# A nanobody interface on phosphoribosylglycinamide formyltransferase

The starting design was a 117-residue nanobody that laid all three of its binding loops, the CDRs, across a largely helical surface of its target, a sequence from an Actinomycetota phosphoribosylglycinamide formyltransferase. All structures and binding effects described here were computed, not measured.

Target sequence: MLKIRQICLNFPETEERLNHGMPAFAVKNRSAFVFVQESKQRKNASIWFKALREVQEELIEQDPDRFFAPPYLGPAGWAGLRLDIDLDWSEVAQAMEEAWRLVAPKRAIKELDEATL

Starting nanobody: QLQLVESGGGLVQAGGSMRLSCAASGSTFFPKMGWHRQAPGKQRELVAAIGDDVTKYDDSVKGRFTISRDNTKNTVYLQMNSLKVEDTAVYYCALVIIGLSAVEVYWGQGTQVTVSS

Computed backbone of the complex, before any changes:
């Protein structure tokens, strides 16, 4: 949870929300791009992140042990990643940025690109 | 694992042209990529970078170099025209992400470009 927050709050115009007790990160005045699912079962923490369907399918096909189609949002192309494993945080960060870019306004994307290019 | 592989370097006469390529792997999306160069005895410097809506060039290469990418191959290109002896350097592909340490840069191994008079 802490590291996901650390990454997501580095994006422009991004805020943390609680959606019925489930932490989420969203672009201000726009939709969430990641939900943090804290399992009621031990060890089943995961993130559900916005993706294109092509990306969702590729992630699951290449690594079904780590990636999955989450409940409710999987049919819309969202992907899930288990957090109860050894994580490659550069990979997680890439997934979070990609998800953010799918919901962010062009001005925010340009701001990020200009500041980090 | 994120990997960057450069190709296309070599020897060229002043006034000539050369195209560098950088293939990225280890993720399905690479939003911010670019080229830096390092001449002998100098610091590594930005040459060109590309994001979603932004391209950026060092002033010394504007009008001569063009950065582009092919999203179907996760590959970024640097087309170098009107080459000068001063362009002689090792050229490095770079991938920029927003990670736990805010901006994180991943580098390729570099490819030598030598411009002879």
């Amino acid at each position: 949870m802490l590291k996901i927050r650390q990454i997501c709050l580095n994006f422009p115009e991004t805020e943390e929300r609680l959606n019925h007790g489930m932490p989420a990160f969203a672009v201000k005045n726009r939709s969430a791009f990641v939900f943090v699912q804290e399992s009621k079962q031990r060890k089943n923490a995961s993130i559900w992140f916005k993706a294109l369907r092509e990306v969702q399918e590729e992630l699951i096909e290449q690594d079904p042990d780590r990636f999955f189609a989450p409940p409710y949002l999987g049919p819309a192309g969202w992907a899930g990643l288990r957090l109860d494993i050894d994580l490659d945080w550069s990979e997680v960060a890439q997934a979070m940025e990609e998800a953010w870019r799918l919901v962010a306004p062009k001005r925010a994307i340009k701001e990020l690109d200009e500041a980090t290019l | 694992q994120l990997q960057l592989v450069e190709s296309g370097g070599g020897l060229v006469q002043a006034g000539g042209s050369m195209r560098l390529s950088c293939a990225a792997s280890g993720s399905t999306f690479f939003p911010k990529m670019g080229w830096h160069r390092q001449a002998p005895g100098k610091q590594r410097e930005l040459v060109a970078a590309i994001g979603d809506d932004v391209t950026k060039y060092d002033d010394s290469v504007k009008g001569r170099f063009t950065i582009s990418r092919d999203n179907t191959k996760n590959t970024v290109y640097l087309q170098m025209n009107s080459l000068k002896v001063e362009d002689t350097a090792v050229y490095y592909c770079a991938l920029v992400i927003i990670g736990l340490s805010a901006v994180e840069v991943y580098w390729g191994q570099g490819t030598q470009v030598t411009v002879s008079s």

Residues are numbered sequentially along each chain, without an antibody numbering scheme. In CDR1 and CDR2, Lys32 and Asp52 formed salt bridges with target Glu97 and Arg101, respectively. In CDR3, Ile97 rested on target Ser90 and Gln94, Ile98 on target Asn10, Phe11 and Leu112, and Leu100 on a patch around target Ile7 and Trp89. Each candidate was made from, and compared with, the best design so far, called the reference.

## CDR1 and the tip of CDR3

The Pro31Gln candidate was predicted to be a far worse binder than the starting design. Proline had rested against target Glu97 and Arg101, but the candidate could not be placed reliably. A flexible, polar side chain may have been a poor substitute for the ring's packing.

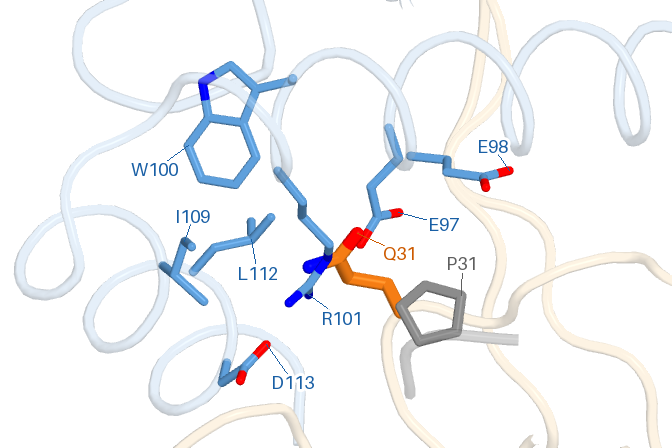
Pro31Gln overlaid on the earlier pose, with the old side chain gray, the new one orange and target residues, including Glu97 and Arg101, blue. These views use one predicted model apiece and draw its polar contacts as dashes; the text goes by what most predictions agree on, which may be fewer bonds.

Gly99Glu appeared to impair predicted binding severely. The glycine backbone had hydrogen-bonded to target Asn10, and no dependable pose emerged with glutamate. The loop may have lacked room for a charged side chain, or needed glycine's backbone freedom.

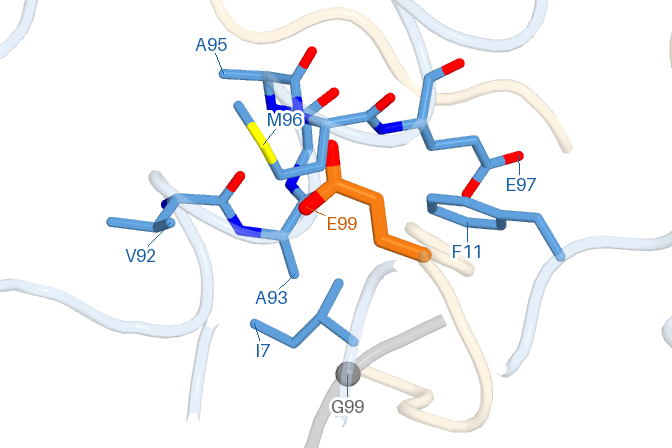
Gly99Glu overlaid on the earlier pose, near target Ile7, Phe11 and Glu97.

The Thr28Phe candidate's modelled grip was tighter than before, and it became the reference. Threonine had only grazed target Val55 and Glu58. Phenylalanine settled among target Phe49, Leu59, Phe67 and Ala95, also touching Glu91 and Gln94. Burying an aromatic ring in this largely hydrophobic pocket probably supplied the gain.

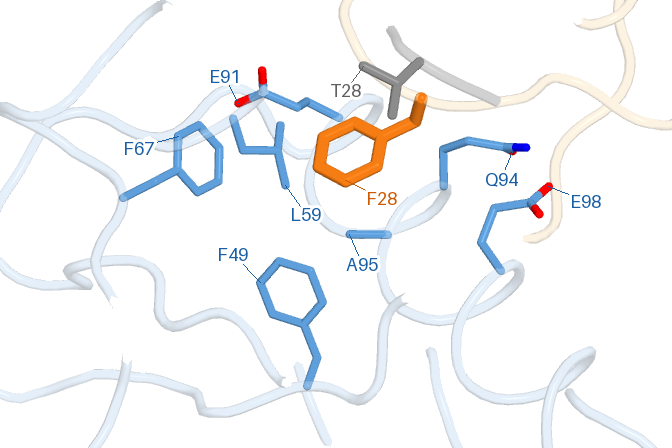
Thr28Phe with target Phe49, Leu59, Phe67 and Ala95.

## CDR2 and its neighboring loops

The Gly51Thr + Ile98Leu candidate was a far worse predicted binder than the reference. Gly51 had lain at the edge of target Asp113, and Ile98 against target Asn10, Phe11 and Leu112. With no trustworthy pose and neither replacement tested alone, the loss could not be assigned to either.

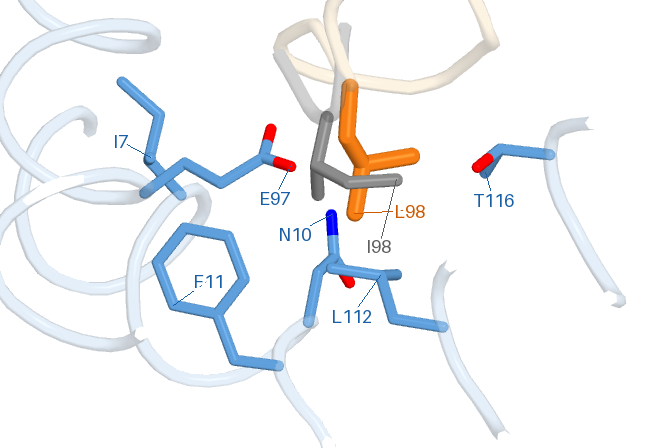
Ile98Leu with target Asn10, Phe11 and Leu112.

Ser27Arg + Pro31Phe appeared to improve computed binding, and both replacements were carried forward. Serine had scarcely reached target Leu59, whereas arginine lay against target Leu59 and Phe67 and formed salt bridges with Asp63 and Glu91, despite the nearby positive charge of target Arg66. Phe31 kept proline's contact with target Arg101 and added Glu97 and Glu98, plausibly covering their aliphatic stems. This comparison alone could not apportion the benefit.

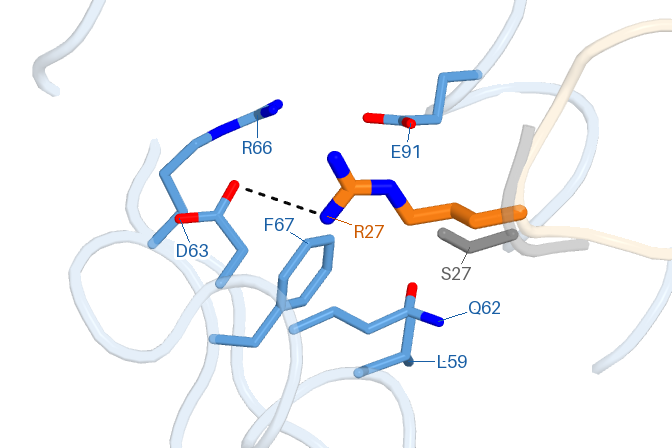
Ser27Arg with target Leu59, Asp63, Arg66 and Glu91.

With Gly51Leu, the predicted grip was looser than before. Leucine pressed on target Asp113, which glycine had hardly touched, while binder Lys32 and Asp52 lost their salt bridges to target Glu97 and Arg101. The added bulk seemed to displace more useful contacts.

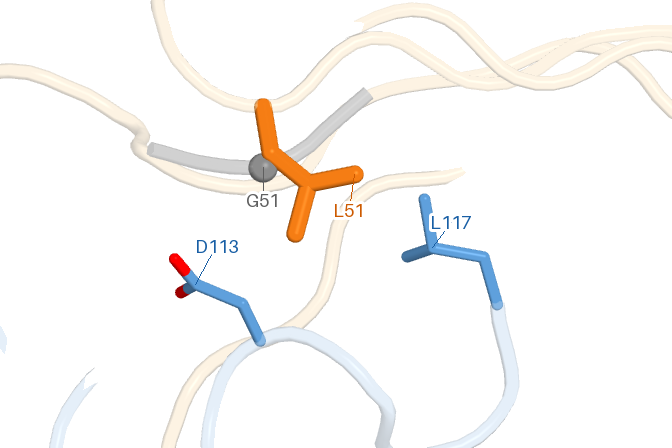
Gly51Leu with target Asp113 and Leu117.

The Val103Arg candidate was computed to be about as good a binder as the reference, and was not retained. Arginine lay against target Thr116 and hydrogen-bonded to its backbone, where valine had made only glancing contact. Losses elsewhere, including the contact between binder Leu100 and target Trp89, may have offset this.

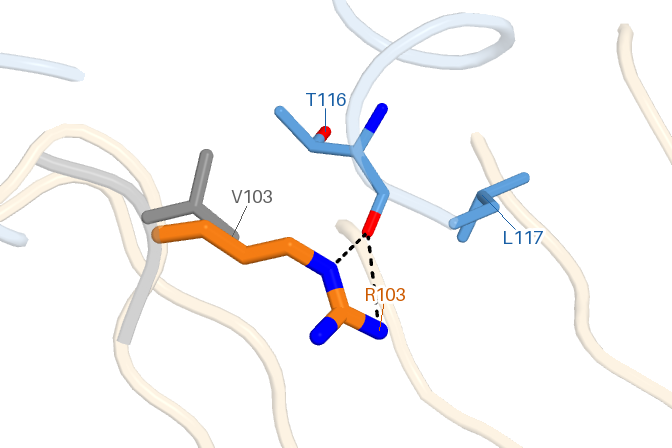
Val103Arg with target Thr116 and Leu117.

## The flanks of CDR1

Arg27Thr appeared to have essentially no effect on predicted binding, so arginine stayed. Threonine gave up the salt bridges to target Asp63 and Glu91 and merely brushed the surface. Those bridges were probably worth little on balance, as is common for charges exposed to water. By inference, Phe31 was the likelier source of the earlier paired gain.

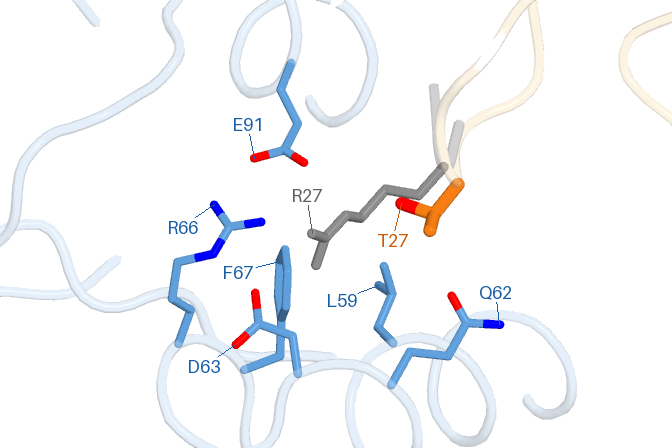
Arg27Thr with target Leu59, Asp63 and Glu91.

The Phe30Gly candidate's computed grip was tighter than before, making it the new reference. Phenylalanine had leaned on target Gln94, which glycine scarcely reached, and binder Val54 gained a contact with target Lys110. These contacts did not clearly explain the improvement, although glycine may have let the loop settle more comfortably.

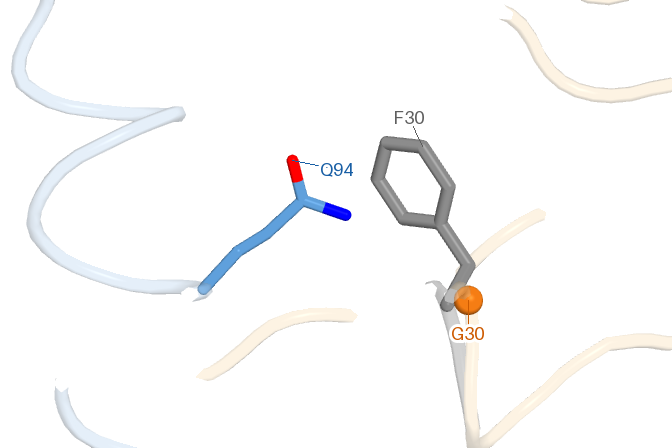
Phe30Gly with target Gln94.

## The CDR3 contacts and the charged patch

The Leu100Val candidate was predicted to bind about as well as the reference, which remained unchanged. Valine met the same target residues as leucine, Lys3, Ile7 and Trp89, suggesting that a shorter aliphatic side chain sufficed.

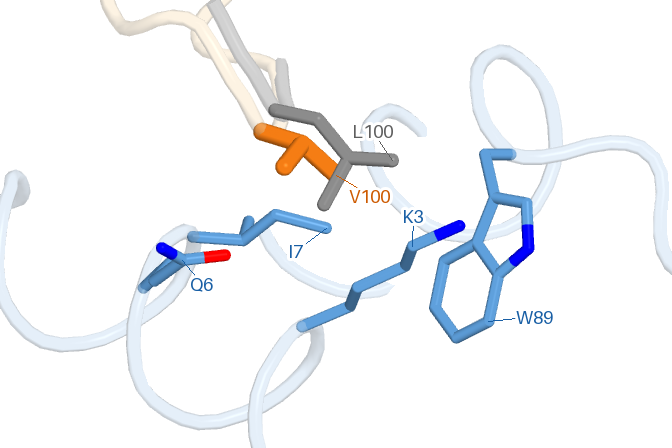
Leu100Val with target Lys3, Ile7 and Trp89.

Lys32Tyr appeared to weaken modelled binding greatly. Lysine had paired with target Glu97 and touched Leu117, while the tyrosine candidate yielded no reliable placement. Loss of the positive charge, the bulk of the ring, or both could have been responsible.

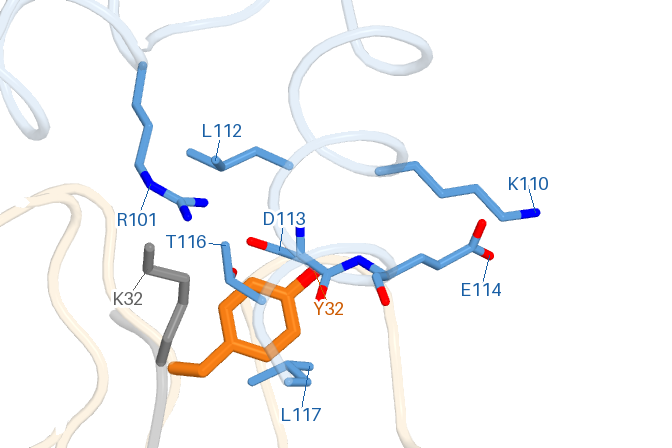
Lys32Tyr overlaid on the earlier pose, near target Arg101, Asp113 and Leu117.

The expected grip of Phe29Leu + Ile50Pro was far looser than before. Phe29 had only skimmed target Gln94 and Glu98, and Ile50 target Leu117, so the old contacts explained little, and the new pose was uncertain. Proline might have distorted CDR2, or Phe29 might have supported CDR1 from within.

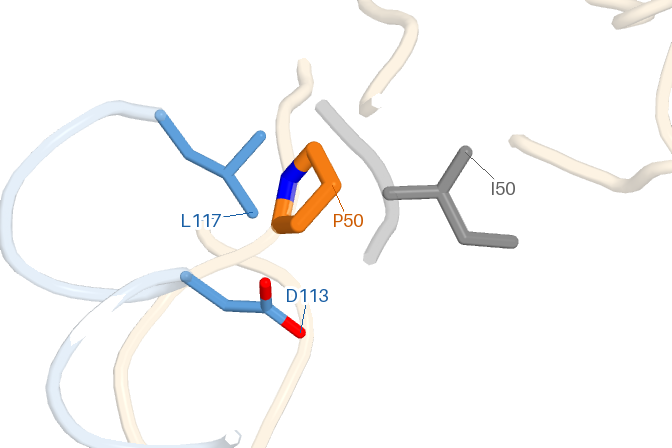
Ile50Pro overlaid on the earlier pose, near target Asp113 and Leu117.

The Asp52Lys + Ile97Ser candidate was a far worse predicted binder than the reference. Lys52 lost aspartate's salt bridge to target Arg101, its packing against Ile109 and its backbone hydrogen bond to Asp113. Ser97 lost isoleucine's contacts with target Ser90 and Gln94, and binder Lys32 parted from target Glu97. Charge reversal beside an arginine and reduced nonpolar packing were both plausible causes.

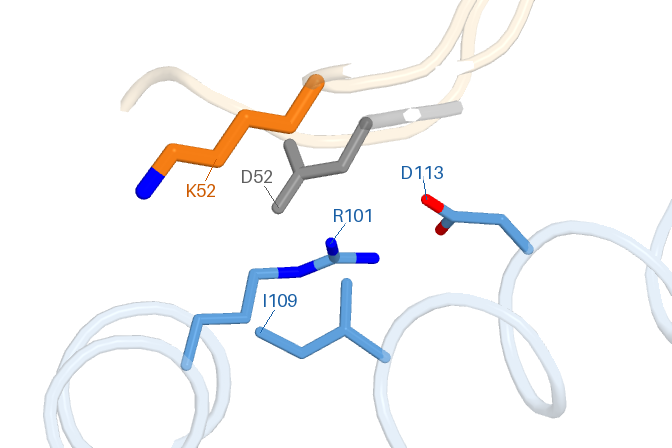
Asp52Lys with target Arg101, Ile109 and Asp113.

Leu100Phe appeared to impair computed binding. The ring kept target Ile7 and reached Gln6, but lost Lys3 and Trp89. Since valine had been tolerated, this patch seemed to suit a compact aliphatic group better than a large, flat one.

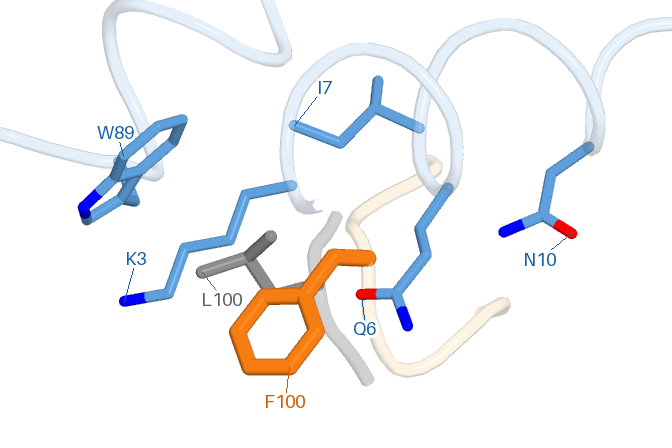
Leu100Phe with target Lys3, Gln6, Ile7 and Trp89.

With Gly51Met, the modelled grip was far looser than before. Like leucine, methionine made the contact with target Asp113 that glycine had nearly lacked, and binder Asp52 again lost target Arg101 and Ile109. New backbone hydrogen bonds from CDR3 to target Gln6 and Asn10 did not compensate. Even a flexible side chain apparently crowded this site.

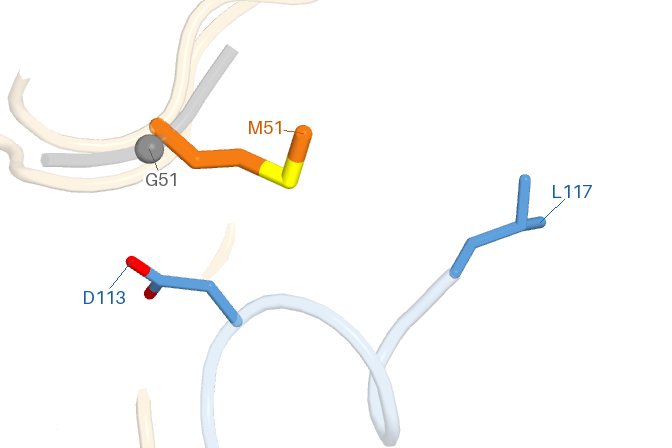
Gly51Met with target Asp113 and Leu117.

The Ile97Leu candidate was expected to be about as good a binder as the reference, and was not adopted. Leucine preserved the contacts with target Ser90 and Gln94, so the position of the side-chain branch seemed to matter little.

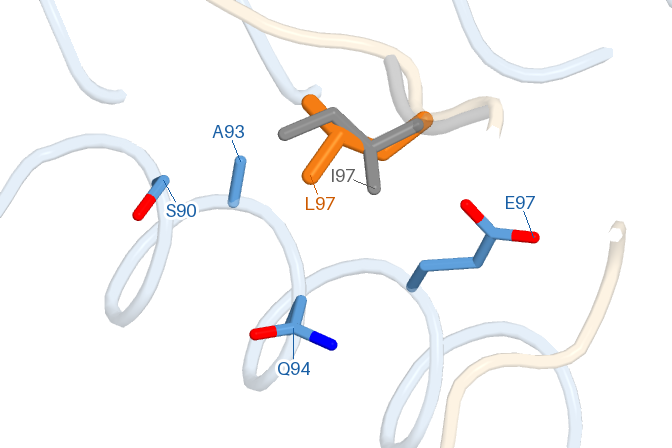
Ile97Leu with target Ser90, Ala93 and Gln94.

## The whole interface

The best design carried Ser27Arg + Thr28Phe + Phe30Gly + Pro31Phe, all in CDR1. It was predicted to bind far better than the start, with a confidently modelled interface.

Final nanobody: QLQLVESGGGLVQAGGSMRLSCAASGRFFGFKMGWHRQAPGKQRELVAAIGDDVTKYDDSVKGRFTISRDNTKNTVYLQMNSLKVEDTAVYYCALVIIGLSAVEVYWGQGTQVTVSS

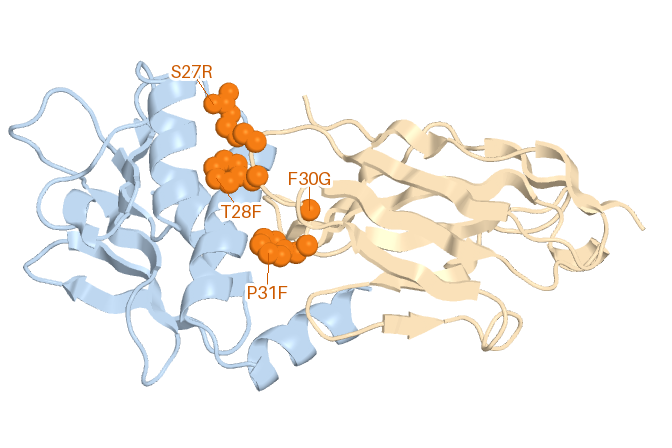
The final complex, with the target pale blue, the binder pale orange and side chains that differ from the start as orange spheres.

Against this target, the predictions favored an aromatic ring at binder position 28, filling the pocket lined by target Phe49, Leu59 and Phe67. They also favored glycine at binder position 30 and, less directly, phenylalanine at 31, over target Glu98 and Arg101. Binder position 27 accepted arginine or threonine.

The favored designs kept binder Lys32 and Asp52 opposite target Glu97 and Arg101. They also kept branched aliphatic side chains in CDR3: isoleucine or leucine at 97, isoleucine at 98, which was never varied alone, and leucine or valine at 100.

In the binder, the predictions argued against bulk at Gly51, glutamate at Gly99, glutamine at 31, tyrosine at 32 and phenylalanine at 100. The unfavorable replacements at 29, 50 and 52 came only in pairs, as did Ile97Ser and Ile98Leu, so their individual costs remained unknown.